# Nanobody variants against YtxJ

The target is the bacillithiol system redox-active protein YtxJ from Acidobacteriota.

Target sequence: MRITDVESFEELASRSQDAPVVVFKHSTTCPISAAAYEEMSRFDGEVALVEVQRALSLSKAIERKTGVPHESPQVLVLRKGKVVWDASHWKVKADAVQQAVKNADDSGPGQ

Starting nanobody, numbered sequentially along the chain: DVQLVESGGGLVQPGGSLRLSCAASGRTFSLRGMGWFRQAPGKEREFIGAIAFDIDHTYYALSEYGRFTISRDNSKNTLYLQMNSLRPEDTAVYYCAATVGIGKRKAKYYKYWGQGTLVTVSS

Folding the sequences together gives this model.
């Protein structure tokens, strides 16, 4: 699912109260983003897409709301309304994202 | 809604070639990726490869690389699978699939499916 506005991002952050949410920010004009995209195709889970070159205001808003500096490509794992893990550029790896989601999910929804 | 129709399957001799087509119709502008899967008798559905529309990038499963090529005709919403140097173990029903998300390597992430087209490789 591709998102383009702050309200959609806020909905994802709200959903992260129940289960981890993965947001992938990428650019269609950058070879590093293509490699990251291929890694994310191997990740087993749903991914919300931000196409950075078409959603610059959204990228700035995500930075302000999360405190995580904007990068492209970049993966954010959200849990309980916060970014609990992120990776950028060549560090976007399917196995790393998979582990981050597992770690975030092991916290469990509510006790 | 999106409809996918495969064609081009049939009987071919070992070493031969086939090109499969998948015509997409309906609300196709919502699609972000399309791919090919196959299912041999008694086996699980297997990912072949996919095109990610957002980055115009094609990627493939495993050691069958080099014999199969995926391409797309953007003007006709048609996905192709060119299969060369076919072997009896390539005998399967071939499925076209489409997604509104990232083109994943597992069938469960594809919302739309064609009916399949049978490819039989036998002398």
């Amino acid at each position: 699912m591709r998102i383009t506005d702050v309200e959609s991002f806020e909905e994802l952050a709200s959903r992260s109260q129940d289960a981890p949410v993965v947001v992938f920010k990428h650019s269609t004009t950058c070879p590093i983003s293509a490699a990251a995209y291929e890694e994310m195709s191997r990740f087993d889970g749903e991914v919300a897409l931000v196409e950075v070159q078409r959603a610059l205001s959204l990228s700035k808003a995500i930075e302000r709301k999360t405190g995580v500096p904007h990068e492209s490509p970049q993966v954010l794992v959200l849990r309980k309304g916060k970014v609990v893990w992120d990776a950028s550029h060549w560090k976007v790896k399917a196995d790393a994202v998979q582990q981050a989601v597992k770690n975030a999910d092991d916290s469990g929804p509510g006790q | 809604d999106v409809q996918l129709v495969e064609s081009g399957g049939g009987l071919v001799q070992p070493g031969g070639s086939l090109r499969l087509s998948c015509a997409a119709s309906g609300r196709t502008f919502s699609l972000r990726g399309m791919g090919w899967f196959r299912q041999a008798p008694g086996k699980e559905r297997e990912f072949i490869g996919a095109i990610a529309f957002d980055i115009d990038h094609t990627y493939y499963a495993l050691s069958e690389y080099g014999r199969f090529t995926i391409s797309r005709d953007n003007s006709k919403n048609t996905l192709y699978l060119q299969m060369n140097s076919l072997r009896p173990e390539d005998t399967a029903v071939y499925y076209c699939a489409a997604t509104v998300g990232i083109g994943k390597r597992k069938a469960k992430y594809y919302k739309y499916w064609g009916q399949g087209t049978l490819v039989t490789v036998s002398s």

All structures and binding effects here are predicted from modelled interfaces, not measured.

## Lys104Phe

Our model suggests that Lys104Phe hinders recognition of the target. In the binder's CDR3, Lys104 hydrogen-bonds to the backbone of target Met40, Phe43 and Gly45. A phenyl ring cannot donate those bonds, which may be why the candidate has no reliable placement.

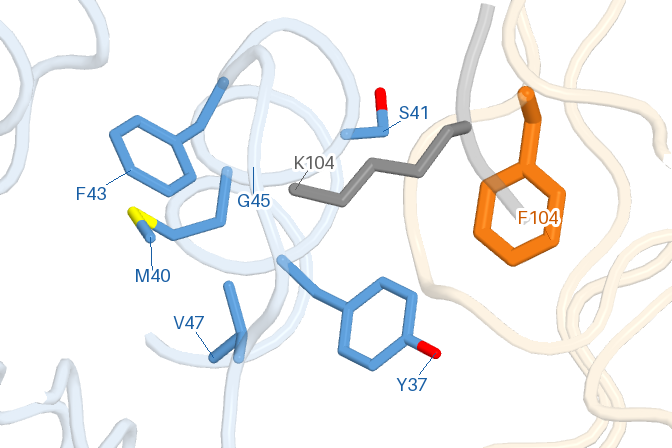
Lys104Phe near target Met40, Phe43 and Gly45, with the old side chain gray, the new one orange and target residues blue. The close-ups each come from a single predicted structure, whose polar contacts are dashed; the text follows the consensus of the predictions, so the two can differ.

## Arg32Ala, Tyr59Lys and Arg105Gly

The predicted binding outlook for Arg32Ala, Tyr59Lys and Arg105Gly together is negative. They remove a ring lying against target Glu38 and Ser41, along with binder Arg105's salt bridge to Glu38. No convincing complex forms, and the loss cannot be assigned to one swap.

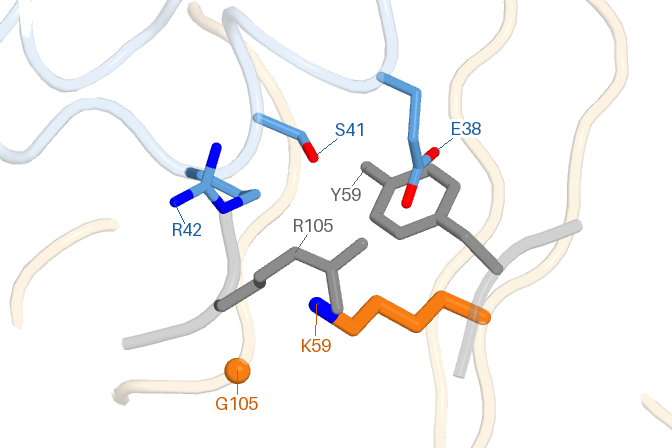
Arg105Gly and Tyr59Lys near target Glu38, Ser41 and Arg42.

## Ile102Val

With Ile102Val, the binder is predicted to bind far more readily. The shorter CDR3 side chain still rests on target Tyr37, Met40 and Val47, but leaves Ser41 and Leu49. Binder Asp54 and Tyr109 gain contact with target Glu51 and Glu46, respectively, so less bulk may let the nanobody seat better. This candidate becomes the parent sequence.

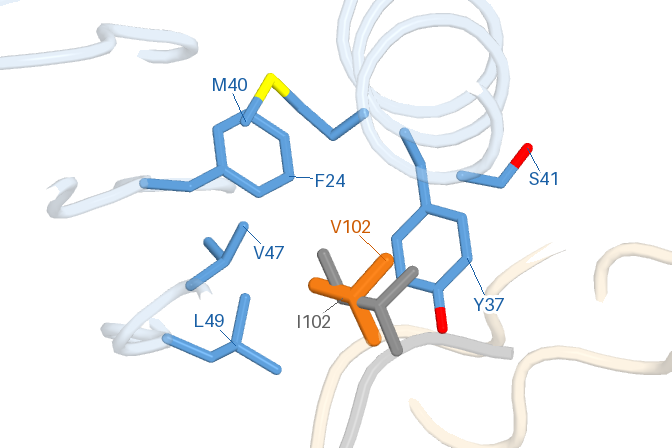
Ile102Val among target Tyr37, Met40, Val47 and Leu49.

## Tyr109Val

Relative to the parent sequence, Tyr109Val sharply lowers predicted affinity. The CDR3 tyrosine hydrogen-bonds to target Asp44 and the Gly45 backbone, and lies against Gly45 and Glu46. Valine lacks both its reach and its hydroxyl, a plausible reason that no dependable pose emerges.

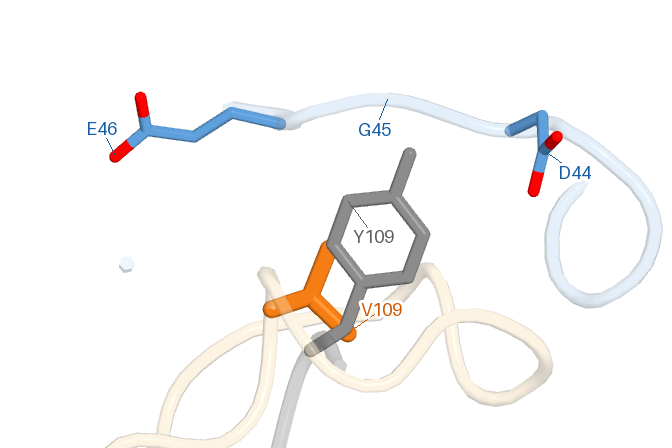
Tyr109Val beside target Asp44, Gly45 and Glu46.

## Ser30Glu and Ile55Trp

Ser30Glu with Ile55Trp is flagged as a predicted affinity gain. In CDR1, Glu30 makes a backbone hydrogen bond with target Arg2, where serine had no lasting contact. In CDR2, Trp55 extends packing to target His26 and Ser33 and bonds to the Thr28 backbone. Binder Arg32 also gains a salt bridge to target Glu51. Either swap could be responsible, and both enter the parent sequence.

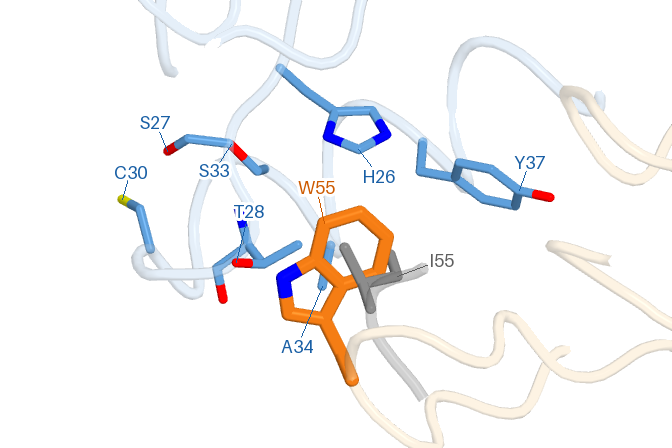
Ile55Trp near target His26, Thr28, Ser33 and Tyr37.

## Trp55Ile and Val100Thr

Our model suggests that Trp55Ile with Val100Thr leaves recognition about the same. Isoleucine gives up the indole's extra contacts but retains target Thr28, Ala34 and Tyr37, while CDR3 Thr100 bonds backbone to backbone with target Arg2. Tryptophan thus appears dispensable here. The parent sequence is unchanged.

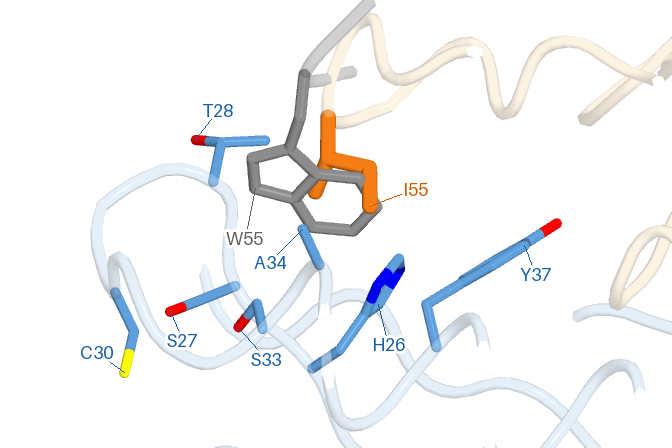
Trp55Ile near target Thr28, Ala34 and Tyr37.

## Trp55Thr and Arg105Asp

For Trp55Thr with Arg105Asp, the computed outlook is strongly negative. Threonine offers much less packing surface, and aspartate puts a negative charge where arginine paired with target Glu38. Either could account for the lack of a credible bound arrangement.

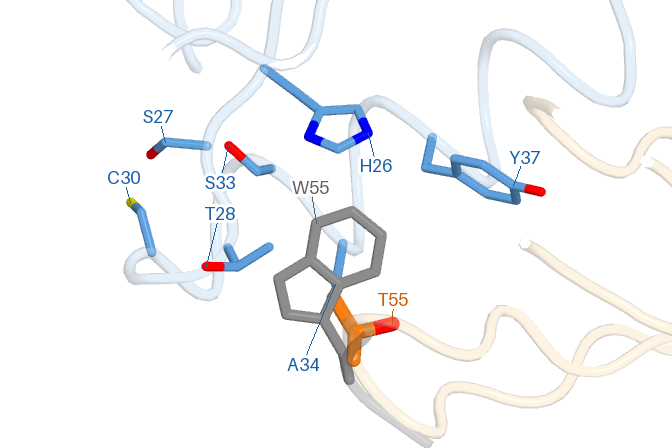
Trp55Thr, laid onto the parent's pose, near target His26, Thr28 and Tyr37.

## Val100Thr

Carrying Val100Thr alone, the binder is expected to bind much as before. Valine's hydrogen bond with target Arg2 involves the backbone, and the similarly sized threonine only grazes target Met1, Arg2 and Leu49. This side chain seems to contribute little, and the parent sequence stands.

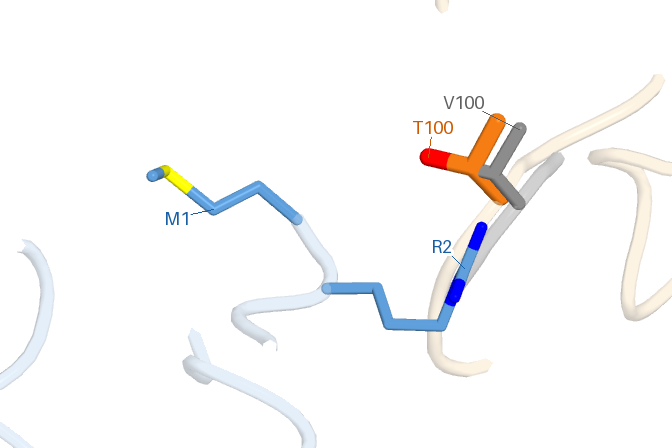
Val100Thr beside target Met1 and Arg2.

## Asp54Ser, Trp55Ile and Val100Thr

Against the parent sequence, Asp54Ser, Trp55Ile and Val100Thr together raise predicted affinity. CDR2 Asp54 sits near the like charge of target Glu51, whereas neutral serine packs against that glutamate and hydrogen-bonds to target His26. The other two swaps were neutral as a pair, which points to Asp54Ser, probably through relieved repulsion and the new bond. All three join the parent sequence.

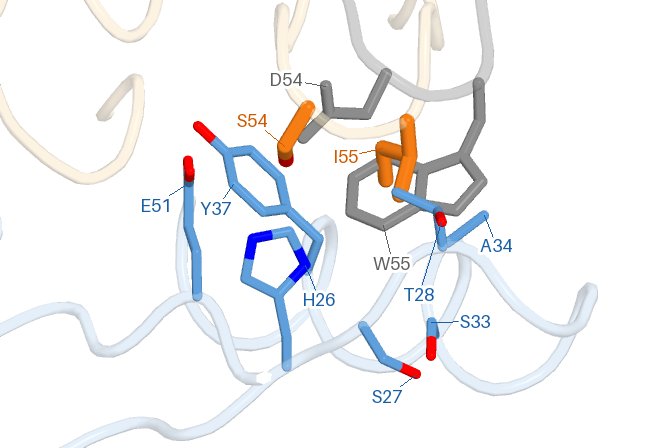
Trp55Ile and Asp54Ser near target His26, Thr28 and Glu51.

## Tyr59Asp and Lys104Glu

Tyr59Asp with Lys104Glu is flagged as a large predicted affinity loss. One carboxylate replaces a ring beside target Glu38, and the other replaces the amine that bonds to the backbone of target Met40, Phe43 and Gly45. Both sites look ill suited to negative charge, and the model cannot place the candidate with confidence.

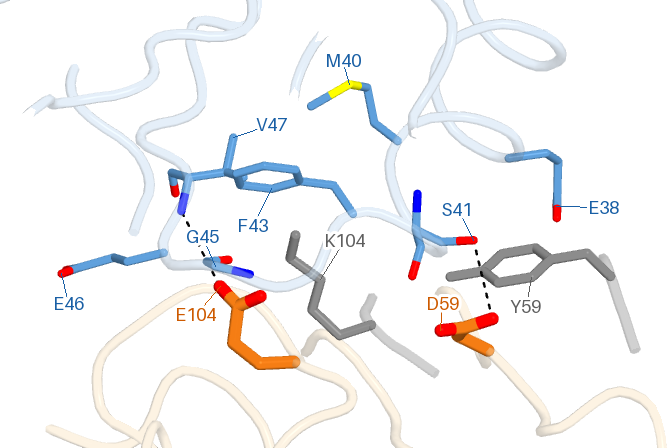
Lys104Glu and Tyr59Asp near target Glu38, Met40, Phe43 and Gly45.

## Arg32Asp, His57Arg and Gly103Val

Our model suggests that Arg32Asp, His57Arg and Gly103Val jointly hinder recognition. Binder position 32 trades a salt bridge with target Glu51 for one with Arg2. In CDR2, Arg57 only brushes target Ala34 and lacks histidine's hydrogen bond to Glu38. Binder Val103 keeps the backbone bond to target Tyr37. The individual effects are not separable here.

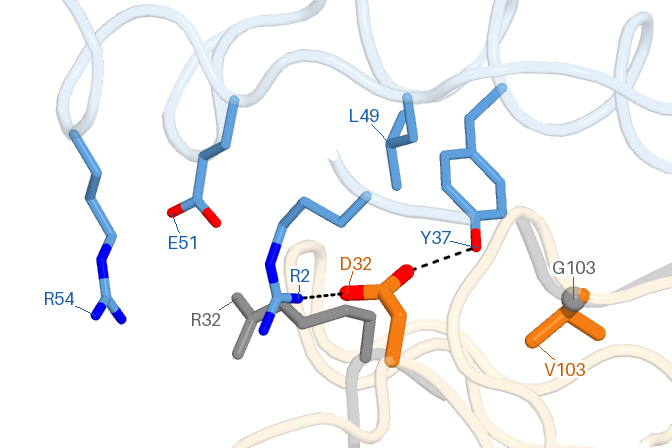
Arg32Asp and Gly103Val near target Arg2, Tyr37 and Glu51.

## Arg32Asp

The modelled outlook for Arg32Asp alone is negative. The CDR1 arginine pairs with target Glu51, despite lying near target Arg2 and Arg54. Aspartate gains a hydrogen bond to target Tyr37 but faces Glu51 with a like charge, which likely outweighs that gain.

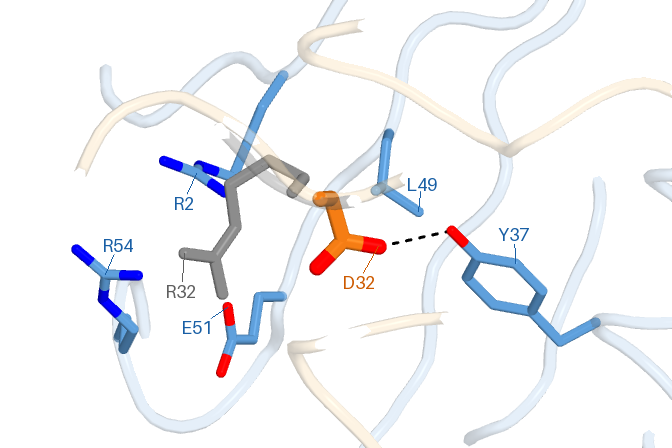
Arg32Asp among target Arg2, Tyr37, Glu51 and Arg54.

## Arg105Ser

With Arg105Ser, the binder is predicted to bind less readily. Serine preserves the main-chain hydrogen bond with target Ser41, but loses the salt bridge to Glu38 and the packing along Ser41 and Arg42. Arginine's length and charge therefore appear to matter at this helix.

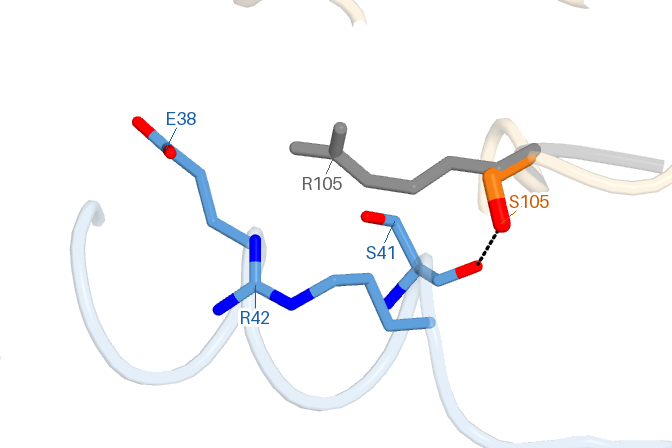
Arg105Ser beside target Glu38, Ser41 and Arg42.

## Arg32Glu and Gly103Val

Compared with the parent sequence, Arg32Glu with Gly103Val lowers computed affinity. Binder Glu32 forms a salt bridge with target Arg2 and a hydrogen bond with Tyr37, yet lies close to acidic Glu51. Binder Val103 retains its backbone bond, while His57 loses its hold on target Ala34 and Glu38. Repulsion is again plausible, though the valine may share the cost.

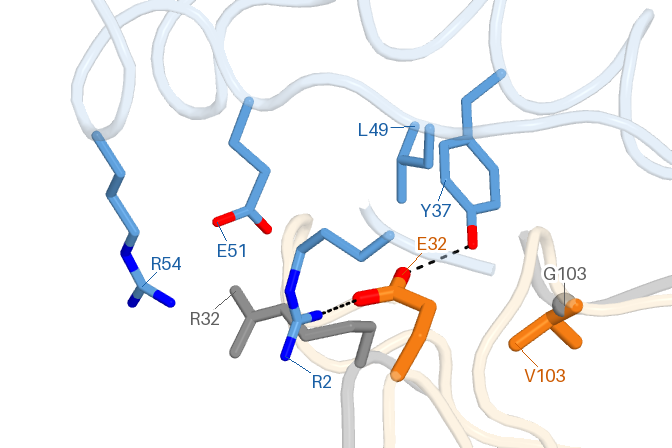
Arg32Glu and Gly103Val near target Arg2, Tyr37 and Glu51.

## His57Lys

His57Lys is flagged as a predicted affinity loss. Histidine sits against target Ala34 and hydrogen-bonds to Glu38. Lysine forms a salt bridge to Glu38 instead, but binder Arg105 loses its own. The new ion pair seems to displace an existing one while sacrificing packing.

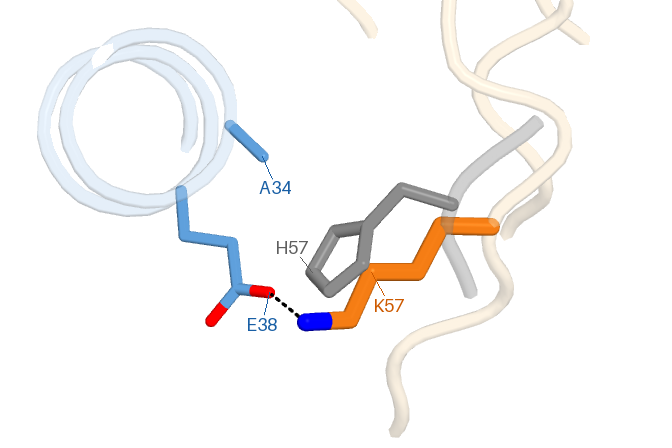
His57Lys beside target Ala34 and Glu38.

## Arg105Thr

Our model suggests that Arg105Thr severely hinders recognition. Like serine, threonine cannot form the salt bridge to target Glu38, and here no trustworthy pose remains. The contacts do not explain why it fares worse than serine.

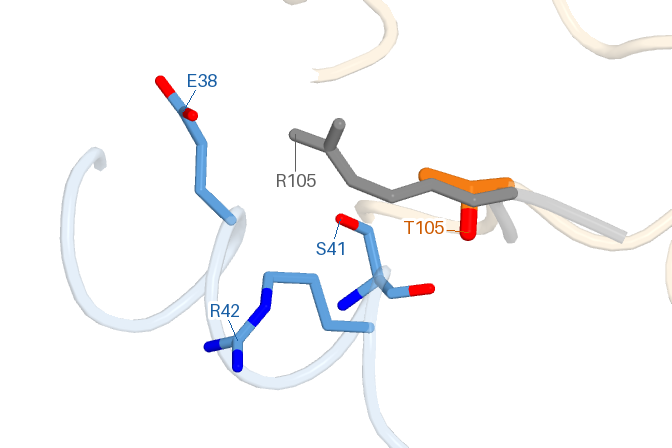
Arg105Thr, laid onto the parent's pose, near target Glu38, Ser41 and Arg42.

## Final design and target preferences

The best candidate carries Ser30Glu, Asp54Ser, Val100Thr and Ile102Val. It has a confidently modelled interface and is predicted to bind far better than the starting nanobody.

Final sequence: DVQLVESGGGLVQPGGSLRLSCAASGRTFELRGMGWFRQAPGKEREFIGAIAFSIDHTYYALSEYGRFTISRDNSKNTLYLQMNSLRPEDTAVYYCAATTGVGKRKAKYYKYWGQGTLVTVSS

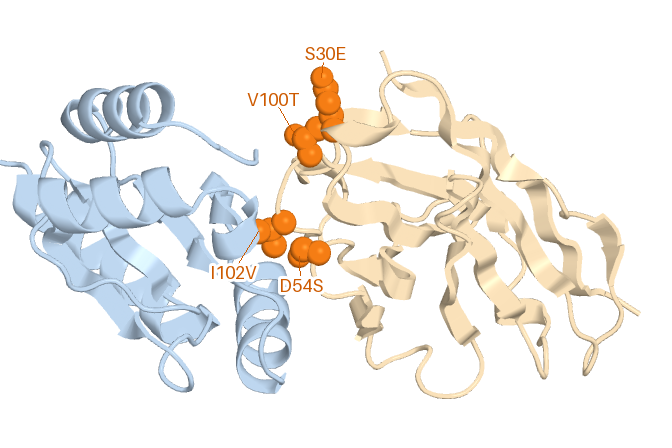
The final complex, with the target pale blue, the binder pale orange and side chains that differ from the start as orange spheres.

In CDR3, the predictions favor compact Val102 against target Tyr37, Met40 and Val47, and Lys104 donating hydrogen bonds to the target backbone. They also favor Arg105 paired with target Glu38, and Tyr109 reaching the target's Asp44 loop.

In CDR1 and CDR2, they favor positive Arg32 and small, neutral Ser54 near target Glu51, with His57 against target Ala34 and Glu38. Binder position 55 accommodates isoleucine or tryptophan, and position 100 valine or threonine. Binder Tyr59 covers the target helix, but neither it nor Glu30 is tested alone.

The predictions disfavor acidic side chains facing target Glu51, a lysine that competes for target Glu38, extra bulk at binder position 102, and loss of the long polar side chains at binder positions 104, 105 and 109.